# Reading an antibody interface with CutA

The starting design is an antibody Fv that sits across the divalent-cation tolerance protein CutA from unclassified Methanosarcinaceae.

Target sequence: MTNDSNTNYIFIYTTFPTKKSAKKTAQKLIEKKEIVSANIRKHTAIYTYAGKLHDEKEYGCIFKTREDKWKSVEAYVLKKHPYETPVLIKINIDESNSGFQNWVDENLTIIFNQ

Starting design: VH: EVQLVESGGGLVQPGGSLRLSCAASGFTLSSYSMHWVRQAPGKGLEWVASIRIIYGLTYYADSVKGRFTISADTSKNTAYLQMNSLRAEDTAVYYCARVELHNIYVPYLDYWGQGTLVTVSS VL: DIQMTQSPSSLSASVGDRVTITCRASQSIGDRLAWYQQKPGKAPKLLIYSGKYLQSGVPSRFSGSRSGTDFTLTISSLQPEDFATYYCQQVEDLLWTFGEGTKVEIK

Predicted complex (target, then binder):
Amino acid sequence: MTNDSNTNYIFIYTTFPTKKSAKKTAQKLIEKKEIVSANIRKHTAIYTYAGKLHDEKEYGCIFKTREDKWKSVEAYVLKKHPYETPVLIKINIDESNSGFQNWVDENLTIIFNQ
Amino acid sequence: EVQLVESGGGLVQPGGSLRLSCAASGFTLSSYSMHWVRQAPGKGLEWVASIRIIYGLTYYADSVKGRFTISADTSKNTAYLQMNSLRAEDTAVYYCARVELHNIYVPYLDYWGQGTLVTVSS
Amino acid sequence: DIQMTQSPSSLSASVGDRVTITCRASQSIGDRLAWYQQKPGKAPKLLIYSGKYLQSGVPSRFSGSRSGTDFTLTISSLQPEDFATYYCQQVEDLLWTFGEGTKVEIK
């Protein structure tokens, strides 16, 4: 019969205080076959603390993977993250092109032989 | 207001065990991370251990890993440091300190206890 | 491990002097550094967080700055209550490390 799967592809968004910590985390996740790639961008974070505006440079990360990797990625990032209370956001992808889907599926650990 | 009170220090022989307590008041422990920092007599500060209470994650300096265990009991608003297989070099004043987690960007030890002295001597 | 090299180990100064203390990280830590003040027999007290922001209640004569991996604590006009030991601390790595401390003594 046809292989009918509801495969959900996701982005995972988090931020890091340095480029080195962002790259290290992304590289480890790729090595573990938990994500297929990461986009890392420097940005300014603006927030209030103690009644005053603050800003600082940090790095936003988008990890590209499947939903069944969410819990393992979350656990790894929380344990290794330099922020004590990091942002970790799962972003569901409603639709994506088949080339992206194939690329994600081929590069993750669970590949069905035959 | 915010207070951290360490207790349980004292004199112990090498190889012995000791349990430190850090009683918190003026805030709820469950929304924070707690840290132990020690200072040997006449020396600088050394970070020892931390617990991210919201996640139950623990971290240790290499010098104490496998010998010390940090924990928290949120029902008693108290953090603990269990110290086993104590050595002379563990002699120090032990401070507990907290990290305010109301903001994800500010992971700094904003309140410290008074410290409790641990002496490891035969 | 990220090592924090703090200098000088001690200095002597007079009331009213400008005092500068330096801390160098062994690798990039961004702005993820705190400065603490410790008086004899007392617990440390947070002065500056994120390399440059003053903690609530800290006098404006204290300031912090960064150039690359070099961090500086400055006391613009030393007061009698500022004679203490000062420590930097990195918070970039989960295994936090302190500098060795700088003792500021009265001349």
């Amino acid at each position: 019969m046809t292989n009918d799967s509801n495969t959900n592809y996701i982005f995972i968004y988090t931020t890091f205080p340095t480029k080195k910590s962002a790259k290290k985390t992304a590289q480890k996740l790729i090595e573990k076959k938990e994500i297929v790639s990461a986009n890392i961008r420097k940005h300014t974070a603006i927030y209030t603390y103690a009644g005053k505006l603050h800003d600082e440079k940090e790095y936003g990360c988008i990890f590209k993977t499947r939903e069944d990797k969410w819990k393992s990625v979350e656990a790894y990032v929380l344990k290794k993250h330099p922020y004590e209370t990091p942002v970790l956001i799962k972003i569901n992808i409603d639709e994506s092109n088949s080339g992206f889907q194939n690329w994600v599926d081929e590069n993750l650990t669970i590949i069905f032989n035959q | 207001e915010v207070q951290l009170v360490e207790s349980g220090g004292g004199l112990v022989q090498p190889g012995g065990s000791l349990r430190l307590s850090c009683a918190a008041s003026g805030f709820t422990l469950s929304s924070y991370s707690m840290h132990w920092v020690r200072q040997a007599p006449g020396k600088g500060l050394e970070w020892v251990a931390s617990i991210r209470i919201i996640y139950g994650l623990t971290y240790y300096a290499d010098s104490v890993k496998g010998r010390f265990t940090i924990s928290a009991d949120t029902s008693k608003n108290t953090a603990y440091l269990q110290m086993n297989s104590l050595r002379a070099e563990d002699t120090a004043v032990y401070y507990c300190a907290r990290v305010e987690l109301h903001n994800i960007y500010v992971p700094y030890l904003d309140y410290w206890g008074q410290g409790t002295l641990v002496t490891v001597s035969s | 491990d990220i090592q924090m090299t703090q200098s000088p180990s001690s200095l002597s100064a007079s009331v009213g002097d400008r005092v500068t203390i330096t801390c160098r990280a062994s690798q990039s830590i961004g702005d993820r550094l705190a400065w603490y003040q410790q008086k004899p027999g007392k617990a440390p007290k947070l002065l500056i967080y994120s390399g440059k922001y003053l903690q609530s209640g800290v006098p404006s004569r204290f300031s912090g700055s960064r150039s690359g991996t070099d961090f500086t604590l400055t006391i613009s006009s030393l007061q009698p209550e500022d004679f203490a030991t000062y420590y930097c601390q990195q918070v970039e790595d989960l295994l936090w490390t302190f500098g060795e401390g700088t003792k500021v003594e009265i001349k």

Numbering runs sequentially along each chain. VH grips the target's L78 to T85 stretch and lays CDR-H3 against its strand residues Y47 and Y49. VL reaches the target's P17 to S21 region and H54.

All structures and binding outcomes here are model predictions, not measurements. Each design is compared with the baseline, the best one so far.

## VH R to W at position 52, L to D at 57, Y to V at 105

What do these changes to CDR-H2 and CDR-H3 do? Computed binding drops sharply, and the baseline stays.

VH R52 hydrogen-bonds to the backbone of target L78, H81 and Y83, a network tryptophan is unlikely to reproduce. VH L57 rests on target L78 and K79, while VH Y105 spans a patch including target Y47 and Y83. The variant has no reliable pose, so lost bonding and packing are only inferred.

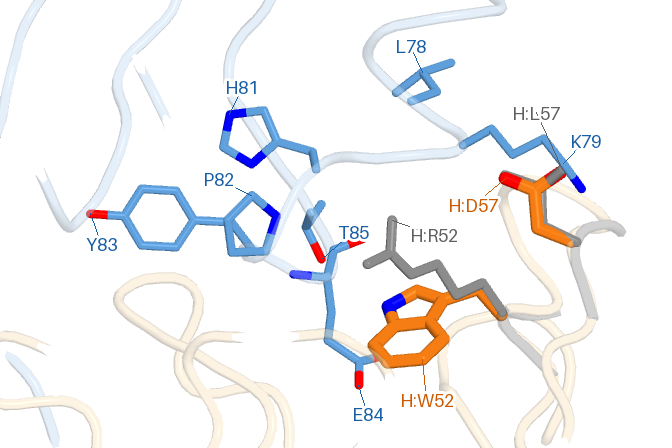
VH R to W at 52 and L to D at 57, overlaid on the earlier pose near target L78 to T85, with old side chains gray, new ones orange and target residues blue. Only one of the repeated predictions is pictured each time, with dashes for its possible hydrogen bonds; the text follows the consensus of the predictions, so the two can differ.

## VH S to H at position 33; VL Y to S at 49, L to G at 94

How does the design fare with one side chain enlarged and two shortened? It underperforms in silico and is set aside.

In the baseline, VH S33 hydrogen-bonds to target E84, VL Y49 meets target Y49 and H54, and VL L94 leans on target K80 and H81. Histidine may crowd the first site while serine and glycine surrender packing, but no dependable pose confirms this.

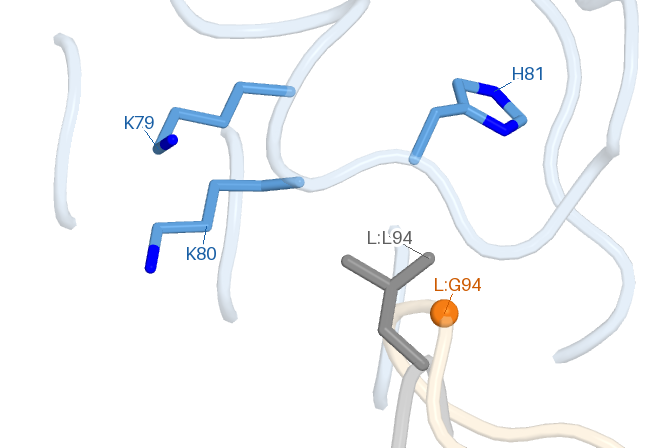
VL L to G at 94, beside target K79, K80 and H81.

## VH Y to N at position 59, E to L at 100; VL E to Y at 92

What follows from exchanging a tyrosine and two acids? The design is inferior by the score and goes no further.

All three original residues make hydrogen bonds: VH Y59 to the target's K79 backbone, VH E100 to target Y49, and VL E92 to target T18 and S21. Leucine's side chain cannot make such bonds, and asparagine may fall short. With the pose uncertain, no single cause emerges.

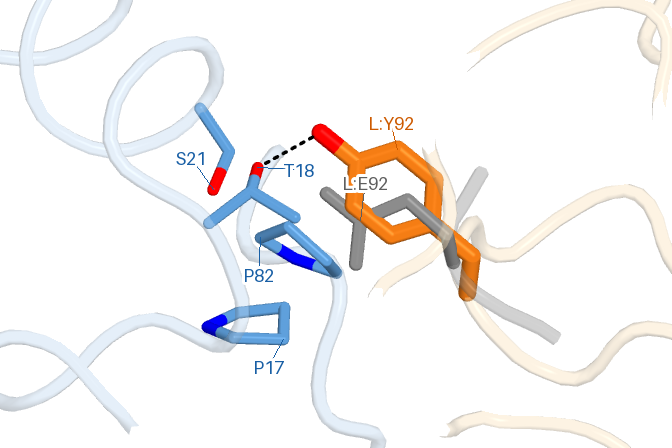
VL E to Y at 92, near target T18 and S21.

## VH Y to S at position 55; VL Y to R at 53

What happens when two tyrosines are replaced? The design is predicted to bind far more weakly, so neither replacement is kept.

VH Y55 covers target L78, and VL Y53 lies against target H54 while bonding to the D55 backbone. A small serine and a flexible arginine probably substitute poorly for these rings, though the model cannot place the variant confidently.

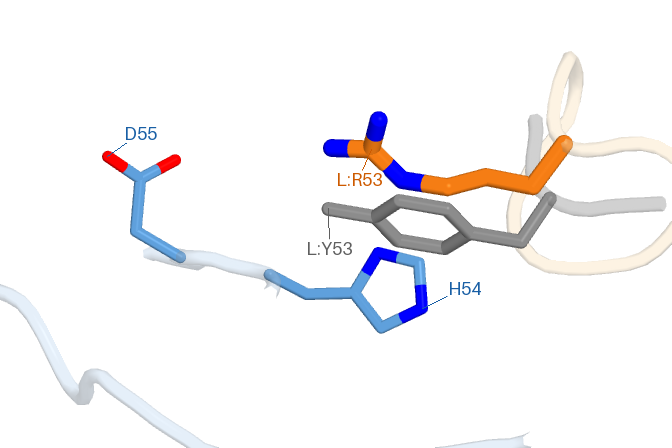
VL Y to R at 53, beside target H54 and D55.

## VL V to K at position 91, E to Y at 92

Does a more positive CDR-L3 matter? Computed binding is about level, and the baseline stands.

VL V91 only grazes target P82, whereas lysine bonds to that backbone and forms a salt bridge with target E84. VL Y92 keeps the bond to target T18 but not S21. VL R32 gains polar contacts, while VH H35 loses its bond to target E84. The gains and losses may cancel.

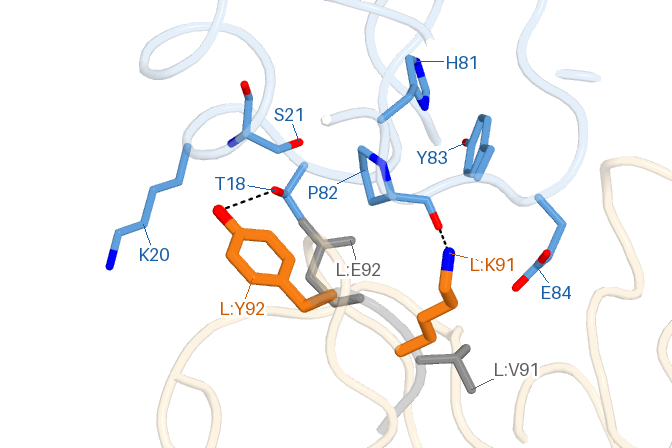
VL V to K at 91 and E to Y at 92, near target T18, P82 and E84.

## VH N to Y at position 103; VL S to P at 28

What do two new rings bring? The design performs about the same in silico and is not adopted.

VH Y103 still touches target Y49 but gives up asparagine's contacts with target Y47 and the T48 backbone, which suggests they are dispensable. VL position 28 merely brushes target T18 either way.

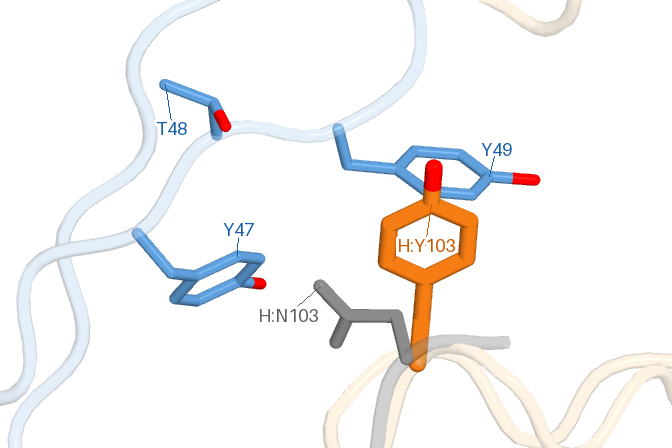
VH N to Y at 103, beside target Y47, T48 and Y49.

## VL I to N at position 29, E to L at 92

What if one site turns polar and another nonpolar? Predicted binding is essentially unchanged, as is the baseline.

VL N29 stays marginal, and VL L92 loses glutamate's bonds to target T18 and S21. Those bonds may matter little, or new VL R32 contacts, including a salt bridge to target E56, may compensate.

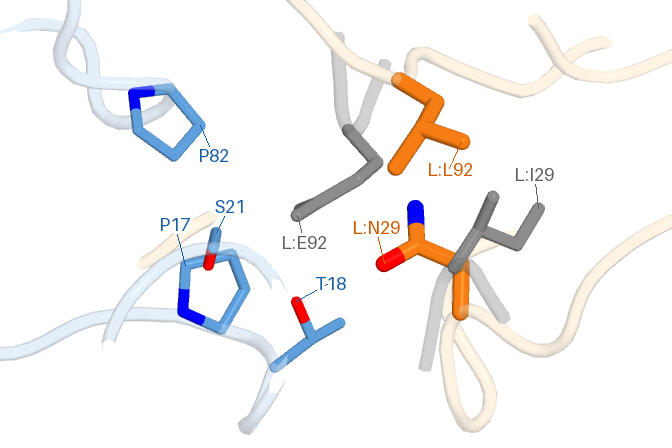
VL I to N at 29 and E to L at 92, near target P17, T18 and S21.

## VH S to G at position 33; VL E to Y at 92

How does this pairing compare? Computed binding goes down, and the design is dropped.

Glycine removes the hydroxyl that bonds to target E84. Since VL Y92 is tolerated alongside VL K91, suspicion falls on VH position 33, although neither replacement is tested alone and no trustworthy pose results.

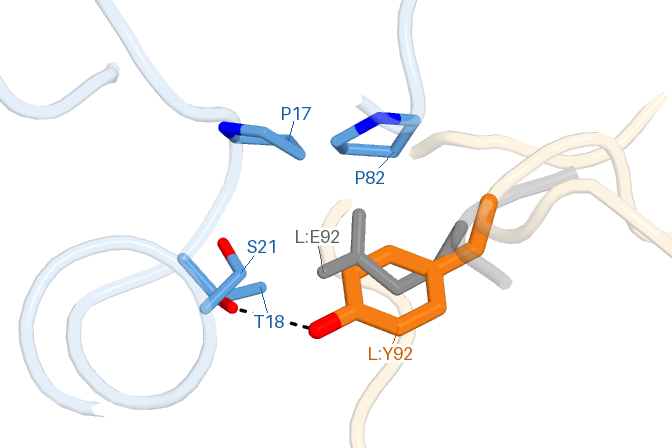
VL E to Y at 92, with target P17, T18, S21 and P82.

## VH Y to I at position 108; VL D to Y at 31, R to M at 32

What comes of removing two CDR-L1 charges and a CDR-H3 ring? The design is far superior by the score, and all three replacements enter the baseline.

VL D31 has no lasting contact, but tyrosine settles against target P17, E56 and Y83 and hydrogen-bonds to Y83. VL M32 trades arginine's bond to the target's P82 backbone for packing on that proline, still touching P17 and Y83. VH I108 only skims target Y49.

Proline and tyrosine rings offer nonpolar surface, so better coverage plausibly explains the gain, though the three contributions cannot be separated.

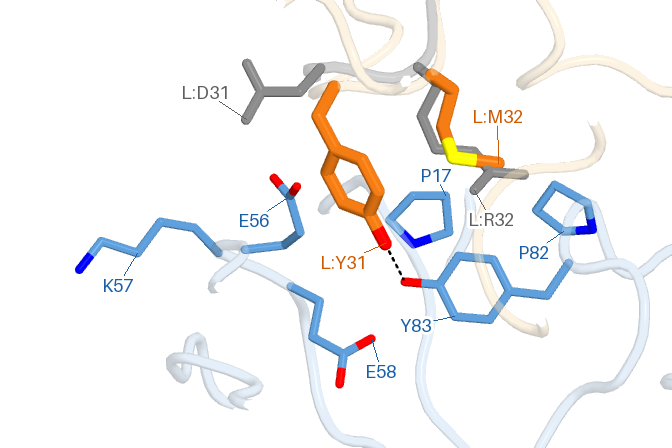
VL D to Y at 31 and R to M at 32, near target P17, E56, P82 and Y83.

## VL G to R at position 30, Y to H at 49, L to D at 94

What is the effect of three more polar side chains? The design is predicted to bind more weakly than the new baseline and is discarded.

Replacing a marginal glycine, VL R30 reaches target T18 and the K57 backbone but approaches the like charge of target K42. VL H49 loses tyrosine's contacts with target H54. VL D94 exchanges packing on target K80 for a salt bridge. Repulsion and lost packing may outweigh the additions.

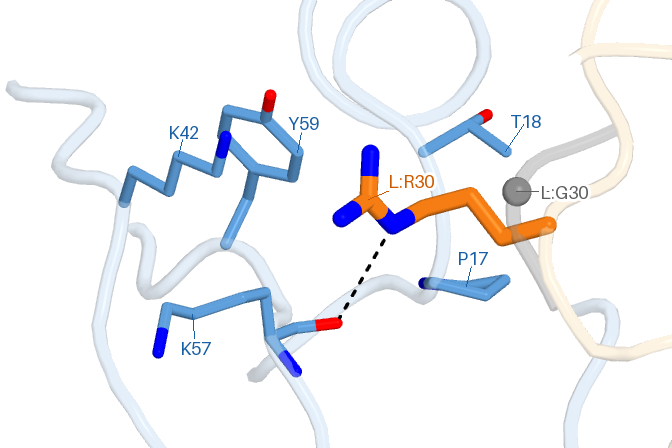
VL G to R at 30, near target T18, K42 and K57.

## VH S to W at position 33, I to Q at 104, Y to L at 105

How do these CDR-H1 and CDR-H3 replacements fare? The design underperforms badly in silico, leaving the baseline in place.

VH W33 presses on target E84 without serine's hydrogen bond. VH Q104 gives up isoleucine's packing and backbone bond at target T85, meeting target Y47 and E58 instead. VH L105 leaves target Y47 and Y83 for Y49. CDR-H3 appears to slip out of its seat.

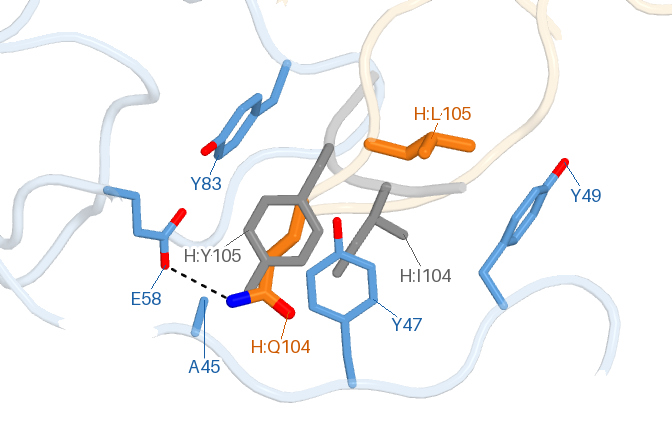
VH I to Q at 104 and Y to L at 105, with the old binder overlaid on the new pose near target Y47, Y49 and Y83.

## VH E to D at position 100, H to G at 102; VL L to F at 94

What about trimming CDR-H3 side chains while enlarging one in CDR-L3? Computed binding holds steady, and nothing carries forward.

VH D100 preserves the hydrogen bond to target Y49, suggesting either acid serves. VH G102 loses most of histidine's contact with that ring, while VL F94 spreads from target K80 onto K79 and H81, perhaps offsetting the loss.

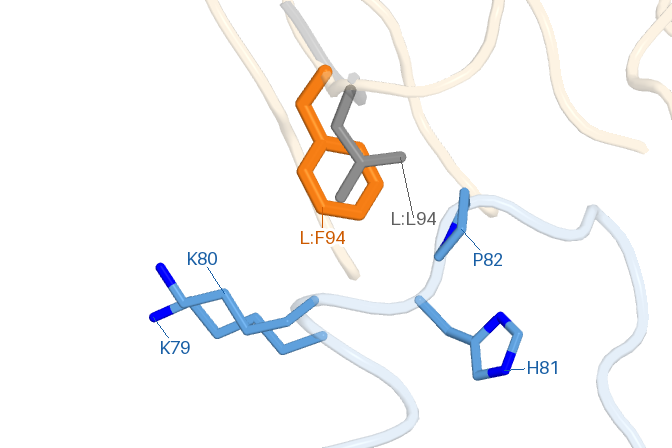
VL L to F at 94, beside target K79 to P82.

## VH Y to K at position 105; VL Y to N at 31, L to F at 94

What happens when the aromatic residues are redistributed? The design is inferior by the score and is not retained.

VH K105 keeps contact with target Y47 and Y83, adding a salt bridge to target E58 and a backbone bond to E84. VL F94 touches target K80, as leucine does. VL N31, however, loses tyrosine's hold on target P17 and Y83, the likeliest cost, though it is not isolated.

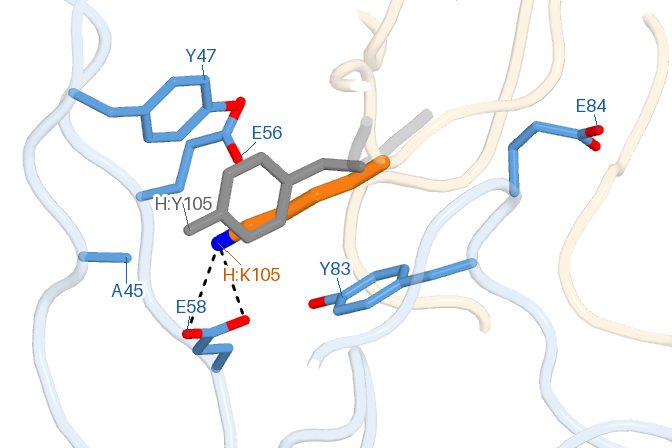
VH Y to K at 105, near target Y47, E58, Y83 and E84.

## VH I to R at position 54, Y to F at 105

What results from adding a charge and removing a hydroxyl? The design is predicted to bind more tightly and becomes the baseline.

VH I54 makes no stable contact, and arginine only grazes target T85. VH F105 retains packing on target Y47 and Y83 and gains a backbone bond to E84. The lysine variant has that bond too, so the contacts do not fully explain the gain, and either replacement could contribute.

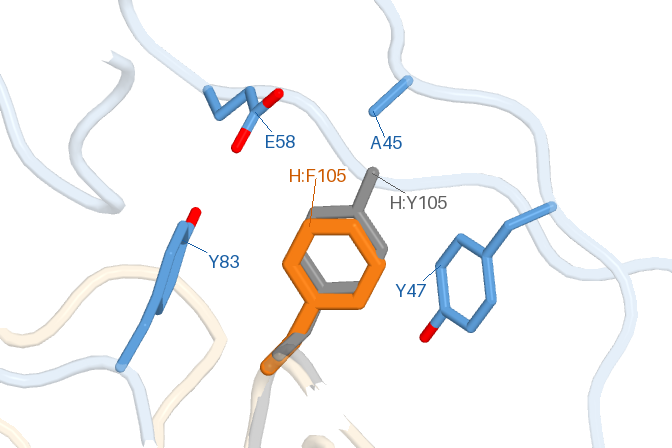
VH Y to F at 105, near target Y47 and Y83.

## The resulting design

This last design is the best overall, carrying VH R54, F105 and I108 with VL Y31 and M32. It far outperforms the start in silico, with moderate confidence in its modelled interface.

Final design: VH: EVQLVESGGGLVQPGGSLRLSCAASGFTLSSYSMHWVRQAPGKGLEWVASIRIRYGLTYYADSVKGRFTISADTSKNTAYLQMNSLRAEDTAVYYCARVELHNIFVPILDYWGQGTLVTVSS VL: DIQMTQSPSSLSASVGDRVTITCRASQSIGYMLAWYQQKPGKAPKLLIYSGKYLQSGVPSRFSGSRSGTDFTLTISSLQPEDFATYYCQQVEDLLWTFGEGTKVEIK

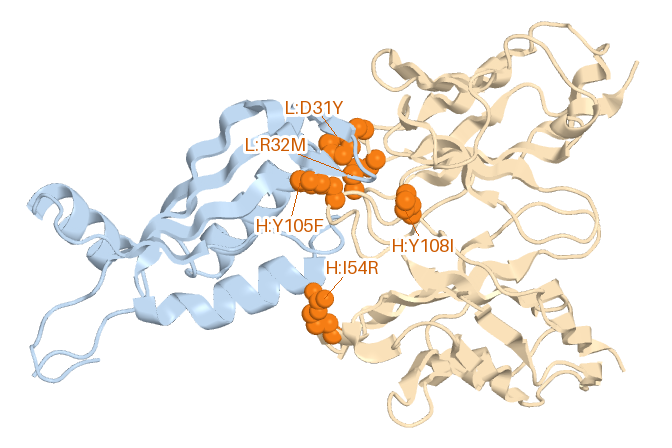
The final complex, with the target pale blue, the binder pale orange and changed side chains as orange spheres.

## What CutA wants from a binder

The predictions favor covering target P17, P82 and Y83 with an aromatic residue at VL 31 and a flexible nonpolar one at VL 32. They favor a ring at VH 105 against target Y47 and Y83, with VH I104 beside target T85.

The favored designs also keep VH S33 bonded to target E84, VH R52 to the nearby backbone, and an acid at VH 100 bonded to target Y49. Tyrosines remain at VH 55 and 59 by target L78 and K79, and at VL 49 and 53 by target H54. VL 92 and VH 103 look more tolerant.

Because replacements come in groups, these preferences are inferences. They argue against bulk or glycine at VH 33, positive charge near target K42, and giving up ring packing in the hope that a salt bridge will repay it.